# Nanobody contacts with a ferric uptake regulator family protein

## The starting interface

The starting design, a 118-residue nanobody, sat against a helical face of its target, a ferric uptake regulator family protein from Priestia koreensis. All structures and shifts in binding described here came from computation, and none was checked by measurement.

Target sequence: MLKTKYLTYLKEKGCNCTPQRTMILSYLNDYGDTFISLRTMMKNIKKQNPHITYRTVQRNIYLFVEIGLLTTMIINGQEGFRLNL

Starting nanobody: QVQLQESGGGLVQAGGSLRLSCAGSGRSSRFYEVAWFRQAPGKEREFVSSILVYTGSTVYRDSVKGRFTIARDNAANAVYLQMNSLKPEDTAVYYCAAEGIITDETYWGQGTQVTVSS

Folding the sequences together gives this model.
């Protein structure tokens, strides 16, 4: 279940709570405080959403970093992402 | 409101080089993608090159591969197009376009003339 606070935060930053954004946030929420790569996210997201593009997920991930919803860190030479709130 | 400004155009002889720059002005000038397009007189505007700002990933039109290089300068909040081995066929008005990360809007510059003489 996606926490209402993340959706509220999106709206406060002037971002629509689209089905794609909600879905991406739901996957990130399932990883708790673990940093995960875009590649790992794509593998999991495509299992239930086979038509979503890498560009769509990537753009939204960097949007979430830009507005402060995600934190990023380089782990073993690869960028990982985690919910900040 | 975001404004884009191109610079670096001019007249150069065939085989020469120019470096174009595209810089954003205004408060929210962080971009997701920046691209260069060009338009010669009587022709349709065509894609030249693009870069994803957050990753550095690039795409080039086949006819410019190996001659043109697109690069970002995050410190200057600018994107450059290095154009080497210029040919008369490269003569055009060059436009930069950028997609904002937050607004999802596309912004266009006013264009800069590049003229390559024989």
């Amino acid at each position: 279940m996606l926490k209402t606070k993340y959706l509220t935060y999106l709206k406060e930053k002037g971002c629509n709570c689209t089905p794609q954004r909600t879905m991406i946030l739901s996957y990130l929420n399932d990883y708790g405080d673990t940093f995960i790569s875009l590649r790992t996210m794509m593998k999991n997201i495509k299992k239930q959403n086979p038509h979503i593009t890498y560009r769509t997920v990537q753009r939204n991930i960097y949007l979430f970093v830009e507005i402060g919803l995600l934190t990023t860190m380089i782990i073993n030479g690869q960028e990982g992402f985690r919910l900040n709130l | 409101q975001v404004q884009l400004q191109e610079s670096g155009g001019g007249l150069v002889q065939a085989g020469g080089s120019l470096r174009l720059s595209c810089a954003g002005s205004g408060r929210s000038s962080r971009f997701y993608e920046v691209a260069w397009f060009r338009q010669a007189p009587g022709k349709e505007r065509e894609f030249v090159s693009s870069i994803l700002v957050y990753t550095g990933s690039t795409v080039y039109r086949d006819s410019v591969k190996g001659r043109f290089t697109i690069a970002r300068d995050n410190a200057a909040n600018a994107v450059y197009l290095q154009m080497n081995s210029l040919k008369p066929e490269d003569t055009a008005v060059y436009y930069c376009a950028a997609e904002g990360i937050i607004t999802d809007e596309t912004y266009w510059g006013q264009g800069t003339q590049v003229t390559v003489s024989s």

Numbering runs sequentially along each chain rather than following an antibody scheme. Changed residues always belong to the nanobody, and their contact partners to the target.

In CDR1, Tyr32 lay against target Arg55 and Arg59 and hydrogen-bonded to Gln58, while Glu33 formed a salt bridge with Arg55. In CDR2, Tyr54 and Thr55 covered target Tyr62, with Tyr54 also bonding to Glu66. In CDR3, Glu99 paired with both arginines, Asp104 paired with Arg59, and the backbones of Gly100 and Ile101 hydrogen-bonded to Arg59. Ile101 rested on target Tyr62, Leu63 and Glu66, and Ile102 on Glu66.

## The target face from Arg55 to Glu66

Trial 1, Ile102Glu + Asp104Trp, replaced a contact with target Glu66 and a salt bridge to Arg59. It was strongly disfavored by the calculation, and the nanobody could not be placed reliably. A carboxylate near Glu66 may have been repelled, and tryptophan could not reproduce the charge pairing.

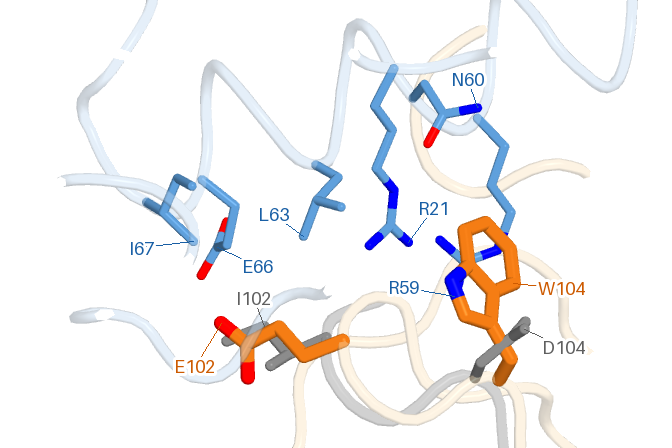
Ile102Glu + Asp104Trp overlaid on the earlier pose near target Arg59, Leu63 and Glu66, with old side chains gray, new ones orange and target residues blue. In every panel, a dashed line is a polar contact in that particular model; only those that persist from model to model count as bonds in the text.

Trial 2, Tyr32Lys + Ile102Ser, altered the ring lying on target Arg55 and Arg59 and the isoleucine touching Glu66. The variant was predicted to bind far worse and had no dependable orientation. Lysine would bring positive charge to an already positive patch, a plausible source of repulsion.

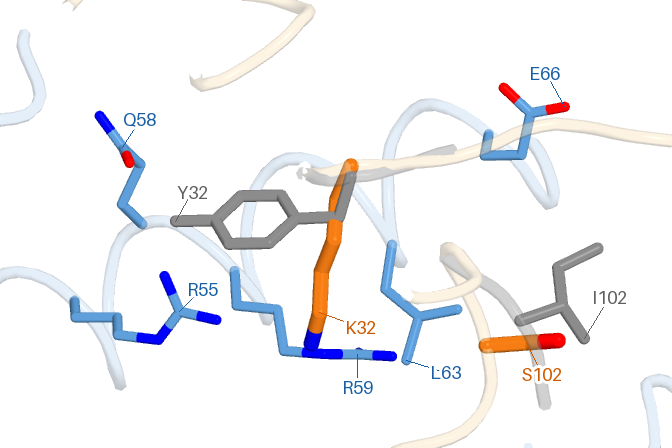
Tyr32Lys + Ile102Ser overlaid on the earlier pose near target Arg55, Gln58, Arg59 and Glu66.

Trial 3 combined Leu52Asp + Tyr54Phe + Thr55Ile. Leu52 had grazed target Arg55 and Gln58, the other two had covered Tyr62, and Tyr54 had bonded to Glu66. The combination underperformed badly in silico, leaving the pose uncertain. Phenylalanine could not make that bond, although the neighboring changes may have mattered as much.

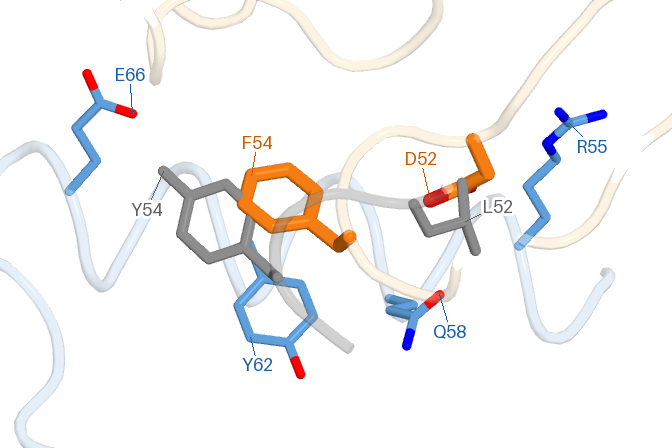
Tyr54Phe and Leu52Asp with target Arg55, Gln58, Tyr62 and Glu66.

Trial 4, Tyr32Phe + Asp104Glu, removed the hydroxyl from the residue bonded to target Gln58 and lengthened the acid paired with Arg59. The pair was predicted to be advantageous and became the working design. Phe32 lay against Arg55, Gln58 and Arg59, while Glu104 formed salt bridges with both Arg59 and Arg21. Ile101 also settled against Arg59. The longer acid's reach may have helped, and the Gln58 hydrogen bond appeared dispensable.

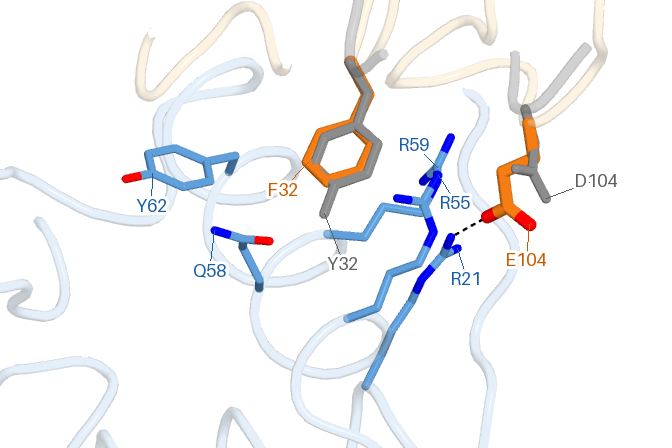
Tyr32Phe + Asp104Glu with target Arg21, Arg55, Gln58 and Arg59.

Trial 5, Tyr54Lys + Glu104Tyr, replaced the ring on target Tyr62 and the acid linking Arg21 and Arg59. A much weaker binder was expected, and no trustworthy pose emerged. Losing ring packing and salt bridges together may have outweighed any attraction between lysine and Glu66.

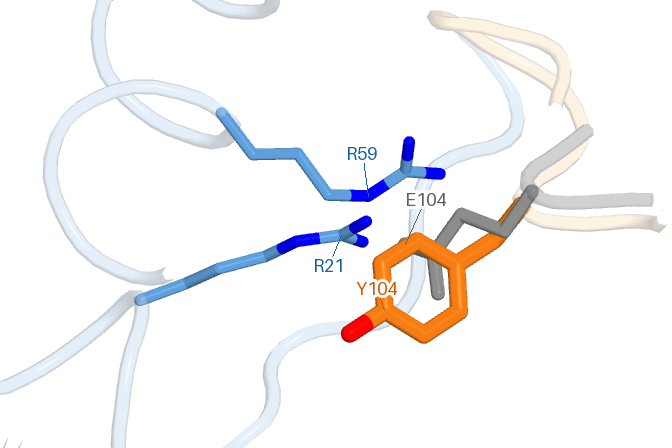
Glu104Tyr with target Arg21 and Arg59.

In trial 6, Thr55Trp + Ile101Glu changed a small contact with target Tyr62 and the isoleucine nestled among Arg59, Tyr62 and Leu63. This was predicted to be severely damaging, with the placement unresolved. Tryptophan may have crowded the site, and glutamate would put charge against a largely nonpolar patch.

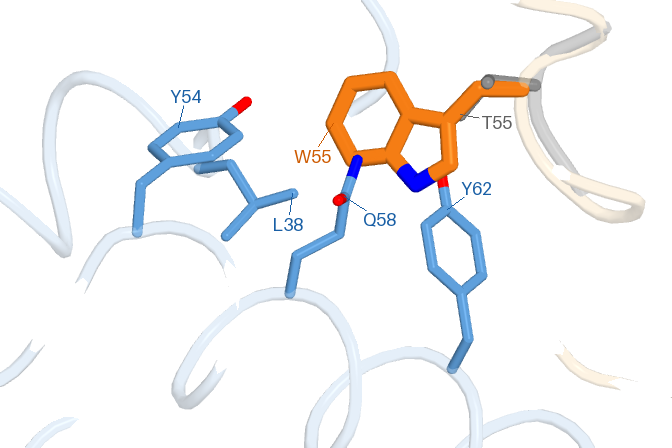
Thr55Trp overlaid on the earlier pose near target Leu38, Gln58 and Tyr62.

## CDR3 and the surface around Arg59

Trial 7 introduced Gly100Asp + Ile102Asn. The glycine backbone had bonded to target Arg59, and Ile102 by then lay on Leu63 and Ile67. The variant outperformed the working design in silico and replaced it. Asn102 hydrogen-bonded to the target's Gly14 backbone, bonded to Arg21 through both side chain and backbone, and touched Cys15 and Leu63. Asp100 only brushed Arg59, while the Ile101 backbone bond and the Glu104 bridge to Arg21 disappeared. An amide can both donate and accept hydrogen bonds, and this new network probably offset those losses.

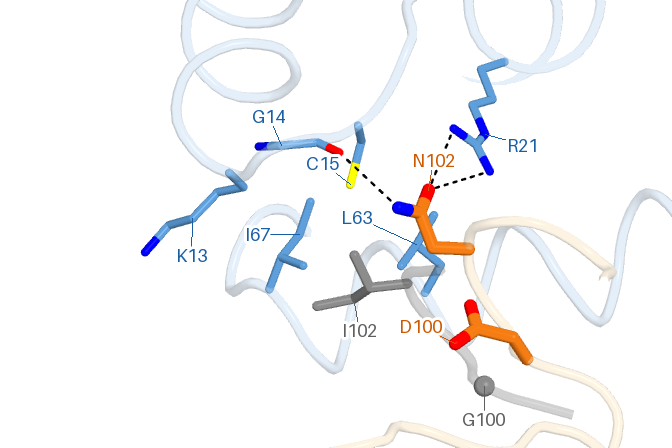
Ile102Asn + Gly100Asp with target Gly14, Cys15, Arg21 and Leu63.

Trial 8, Phe32Trp + Ile101Phe + Asn102Ser, enlarged the residues over target Arg55 and Tyr62 and shortened the one bonded to Gly14 and Arg21. The calculation heavily disfavored it and gave no reliable arrangement. The larger rings may have fitted poorly, and serine may have been too short to sustain the network.

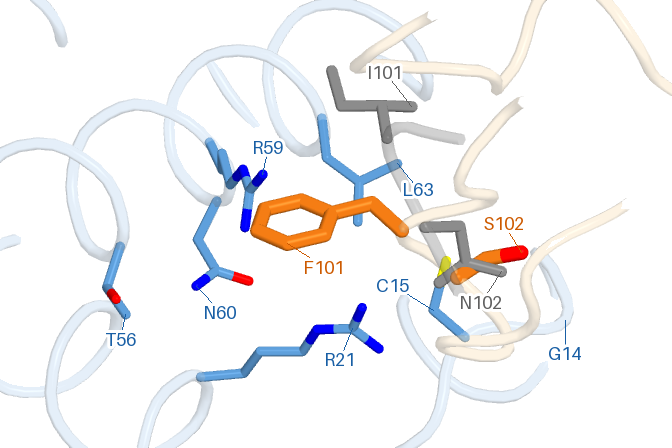
Asn102Ser and Ile101Phe with target Gly14, Cys15, Arg21, Arg59 and Leu63.

Trial 9, Leu52Val + Glu104Asp, shortened a marginal contact with target Arg55 and Gln58 and the acid paired with Arg59. Predicted binding was far worse. Val52 skimmed Gln58, Asp104 kept the salt bridge, and Ile101 regained its backbone bond, but Glu99 lost its bridge to Arg59. That indirect loss may have contributed.

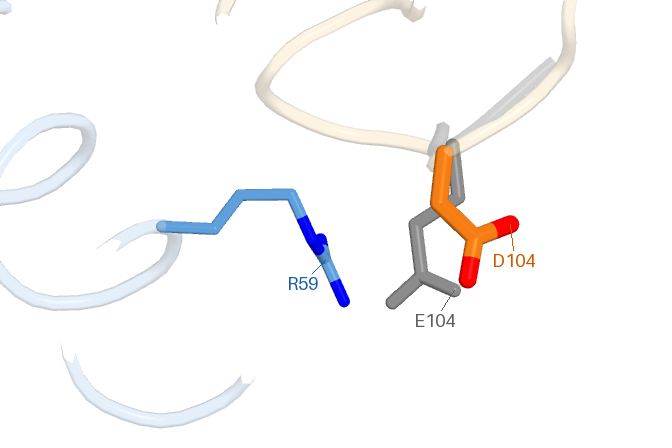
Glu104Asp with target Arg59.

## CDR2 and target Tyr62

Trial 10 made Ser28Thr + Tyr54His + Glu104Ser. Ser28 had no steady partner, Tyr54 touched target Tyr62 and bonded to Glu66, and Glu104 paired with Arg59. The set was favored by the calculation and was carried forward. Thr28 remained uninvolved, His54 kept only the Tyr62 contact, and Ser104 scarcely reached Arg59. Ile101 recovered its backbone bond to Arg59, while nanobody Arg30 left Glu66. These contacts did not readily explain the gain, but they suggested that an acid at 104 was optional.

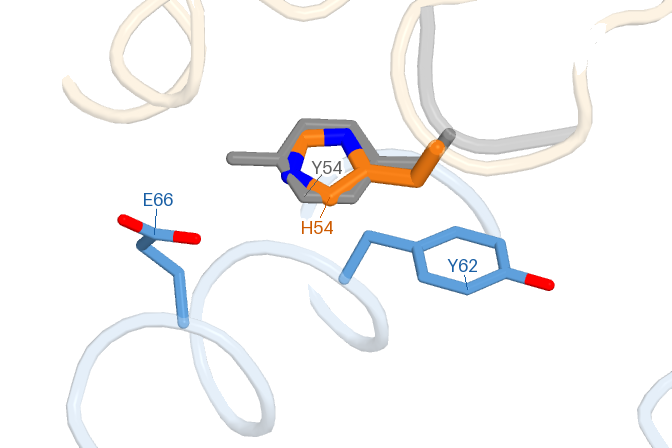
Tyr54His with target Tyr62 and Glu66.

Trial 11, Arg27Lys + His54Met, changed a faint contact with target Glu66 and the ring on Tyr62. It was expected to be a much weaker binder. Lys27 had no steady partner, while Met54 touched both Tyr62 and Glu66. A flexible chain may have suited Tyr62 less than a ring, though the contacts left the size of the drop unexplained.

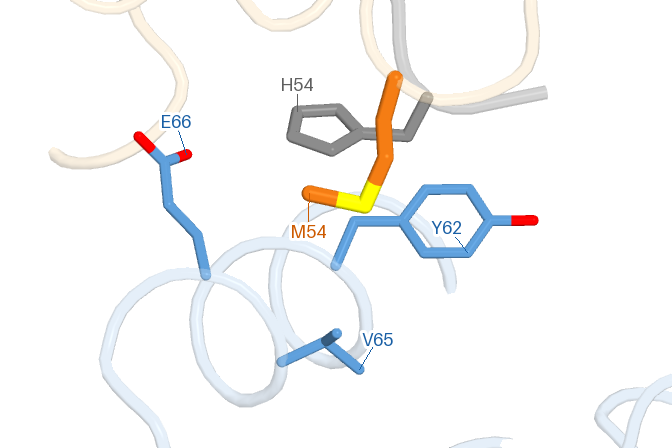
His54Met with target Tyr62, Val65 and Glu66.

Trial 12, His54Tyr + Thr55Val + Asn102Ile, altered both CDR2 contacts with target Tyr62 and the amide bonded to Gly14 and Arg21. It underperformed by a wide margin in silico. Tyr54 regained the Glu66 bond, Val55 stayed on Tyr62, and Asp100 and Ser104 gained hydrogen bonds to Arg59. Ile102, however, merely grazed Arg59 and Leu63, making the lost polar network the likeliest cost.

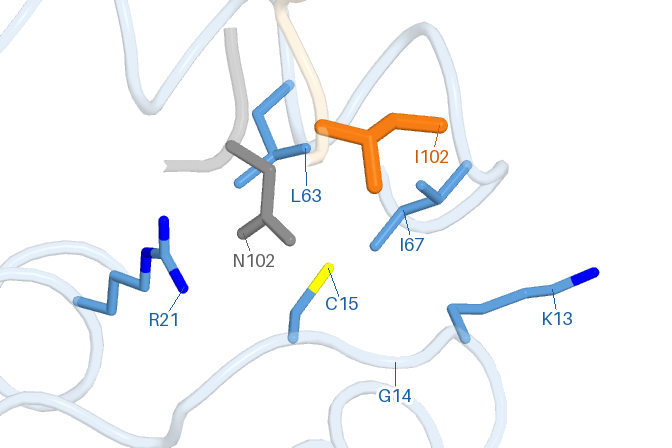
Asn102Ile with target Gly14, Cys15, Arg21 and Leu63.

## CDR1 and the surface around Glu66

Trial 13 made Ser29Thr + Phe32Met. Ser29 hydrogen-bonded to target Glu66 in the working design, and Phe32 lay across Arg55, Gln58 and Arg59. The pair was predicted to be highly damaging. Both replacements kept the same partners, so the contacts gave no explanation. Methionine may have lacked the flat face that an aromatic ring offers arginine.

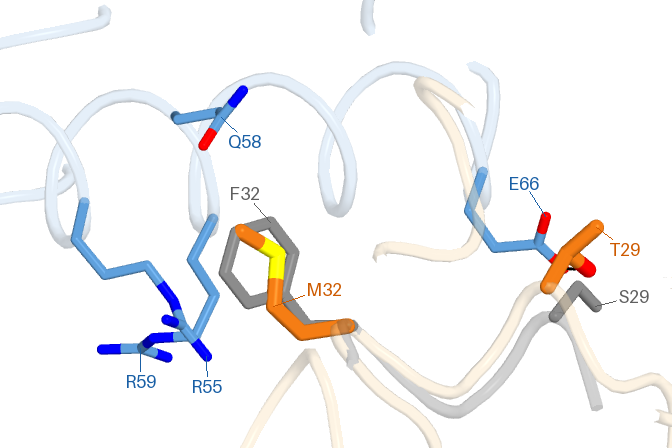
Phe32Met + Ser29Thr with target Arg55, Gln58, Arg59 and Glu66.

Trial 14, Ser29Phe + Asn102Ile, put nonpolar side chains in place of those bonded to target Glu66, Gly14 and Arg21. The variant was predicted to bind far worse and lacked a credible pose. Neither new side chain could hydrogen-bond, which probably loosened both attachments.

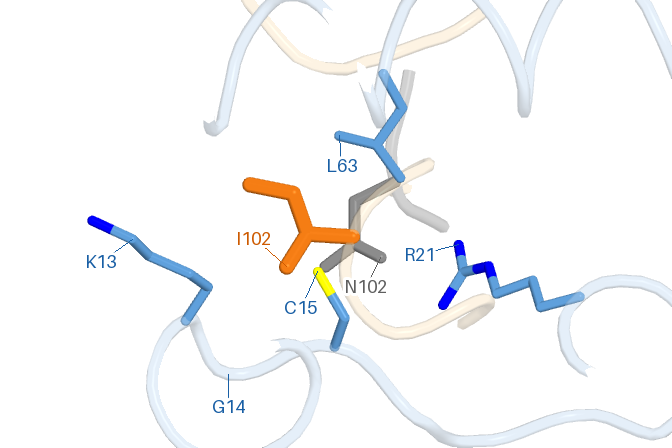
Asn102Ile with target Gly14, Cys15, Arg21 and Leu63.

In trial 15, Ser29Lys + Ile101Glu replaced the hydroxyl bonded to target Glu66 and the isoleucine on Tyr62 and Leu63. The calculation strongly disfavored the pair and did not settle on an orientation. As in trial 6, charge at 101 probably suited the nonpolar patch poorly.

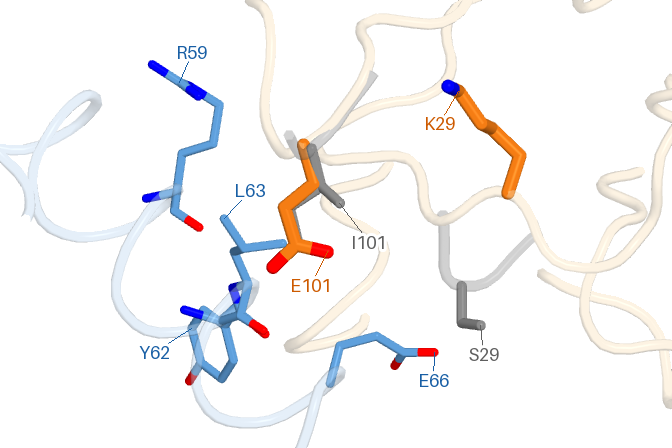
Ile101Glu + Ser29Lys overlaid on the earlier pose near target Arg59, Tyr62, Leu63 and Glu66.

Trial 16, Ser29Lys + Glu33Trp, changed the partners of target Glu66 and Arg55. A far weaker binder was expected, again without a secure placement. Tryptophan could not preserve the Arg55 salt bridge, but lysine at 29, shared with the previous trial, may also have been responsible.

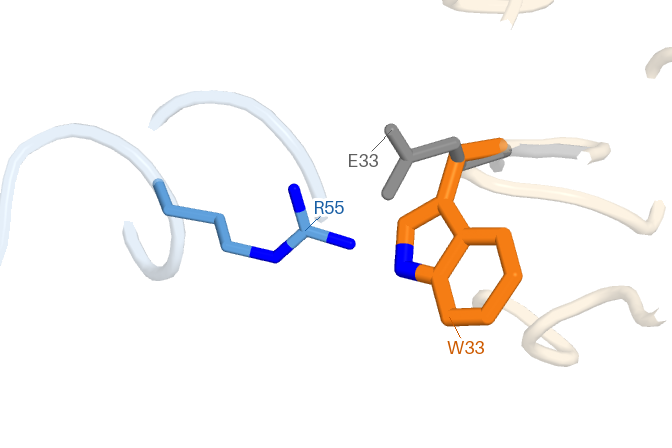
Glu33Trp overlaid on the earlier pose near target Arg55.

## The flanks of Gln58 and Leu63

Trial 17, Leu52His + Ile101Leu, changed the light contact with target Arg55 and Gln58 and reshaped the side chain on Tyr62 and Leu63. It underperformed in silico. His52 only brushed Gln58, whereas Leu101 kept the backbone bond and touched Arg59, Tyr62, Leu63 and Glu66. The wider contact did not account for the decline, which may have reflected a poorer fit at either position.

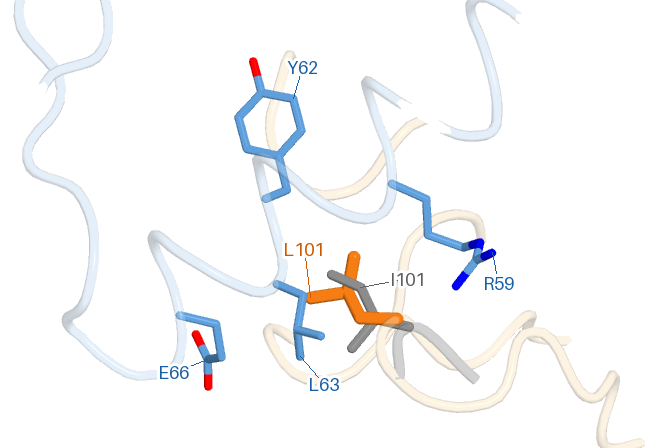
Ile101Leu with target Arg59, Tyr62, Leu63 and Glu66.

Trial 18, Ser29Ala + Leu52Thr, removed the hydroxyl bonded to target Glu66 and shrank the residue near Arg55 and Gln58. It was predicted to bind worse. Ala29 had no stable contact, and Thr52 just reached Gln58. The missing hydrogen bond was a plausible cause, although every variant that replaced Leu52 had also fared worse.

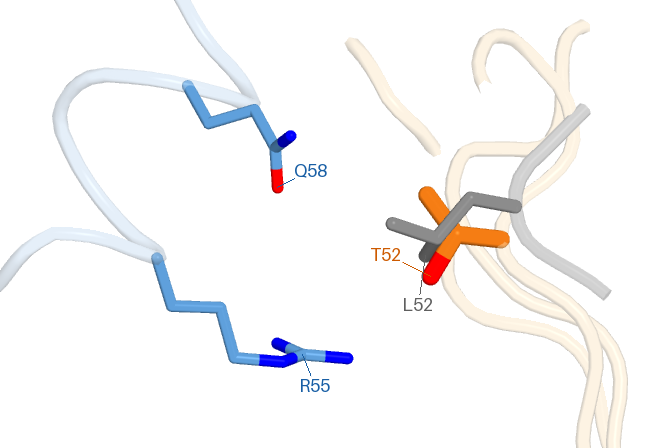
Leu52Thr with target Arg55 and Gln58.

Trial 19, Arg27Tyr + Ile101Ala, replaced the slight contact with target Glu66 and trimmed the residue that lay on Tyr62 and Leu63 and bonded to Arg59. This was predicted to be very damaging. Tyr27 found no steady partner, and Ala101 retained only Leu63. New hydrogen bonds from nanobody Arg30 to the target's Lys13 backbone, and from Ser104 to Arg59, apparently did not compensate.

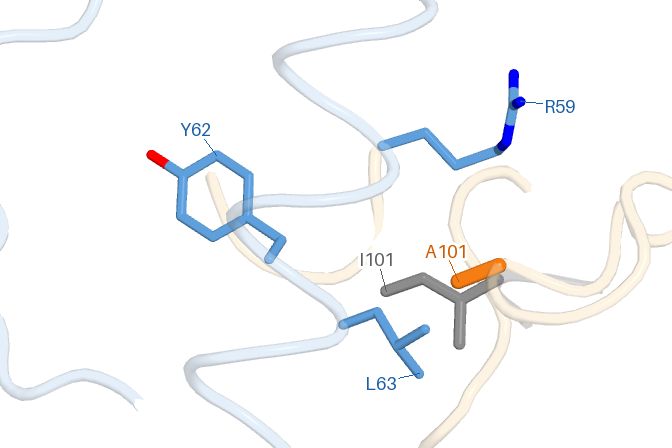
Ile101Ala with target Arg59, Tyr62 and Leu63.

## The assembled interface

The best design came from trial 10 and differed from the start by Ser28Thr + Tyr32Phe + Tyr54His + Gly100Asp + Ile102Asn + Asp104Ser. It was predicted to bind far better than the starting nanobody, and its interface was modelled with confidence.

Final nanobody: QVQLQESGGGLVQAGGSLRLSCAGSGRTSRFFEVAWFRQAPGKEREFVSSILVHTGSTVYRDSVKGRFTIARDNAANAVYLQMNSLKPEDTAVYYCAAEDINTSETYWGQGTQVTVSS

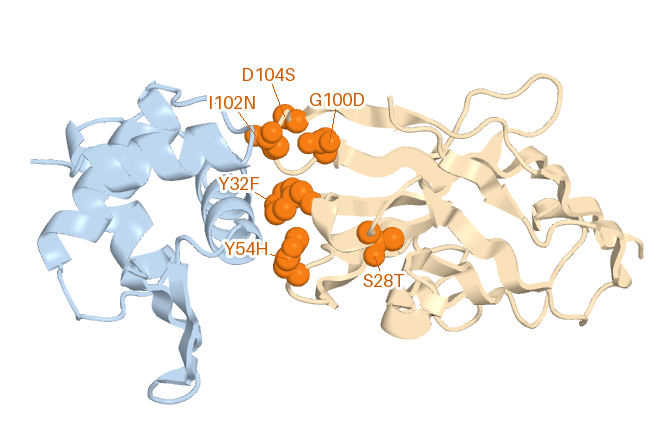
The whole final complex, with the target pale blue, the nanobody pale orange and the side chains that differ from the start as orange spheres.

Because every trial combined changes, the preferences of individual positions remained inferences. The predictions favored meeting target Arg55 and Arg59 with the acids Glu33 and Glu99 and a modest aromatic ring, Phe32. Around target Tyr62 and Leu63 they favored a branched nonpolar residue, Ile101, with its backbone bonded to Arg59, alongside compact His54 and Thr55. At the edges they favored neutral hydrogen-bonding groups: Asn102 for target Gly14 and Arg21, and Ser29 for Glu66. Position 104 could be a small serine, and Leu52 seemed worth retaining despite its light contact.

The predictions argued against positive charge at 32, against charge or a marked size change at 101, against large aromatics at 29, 33, 55 and 104, and against giving up the amide at 102.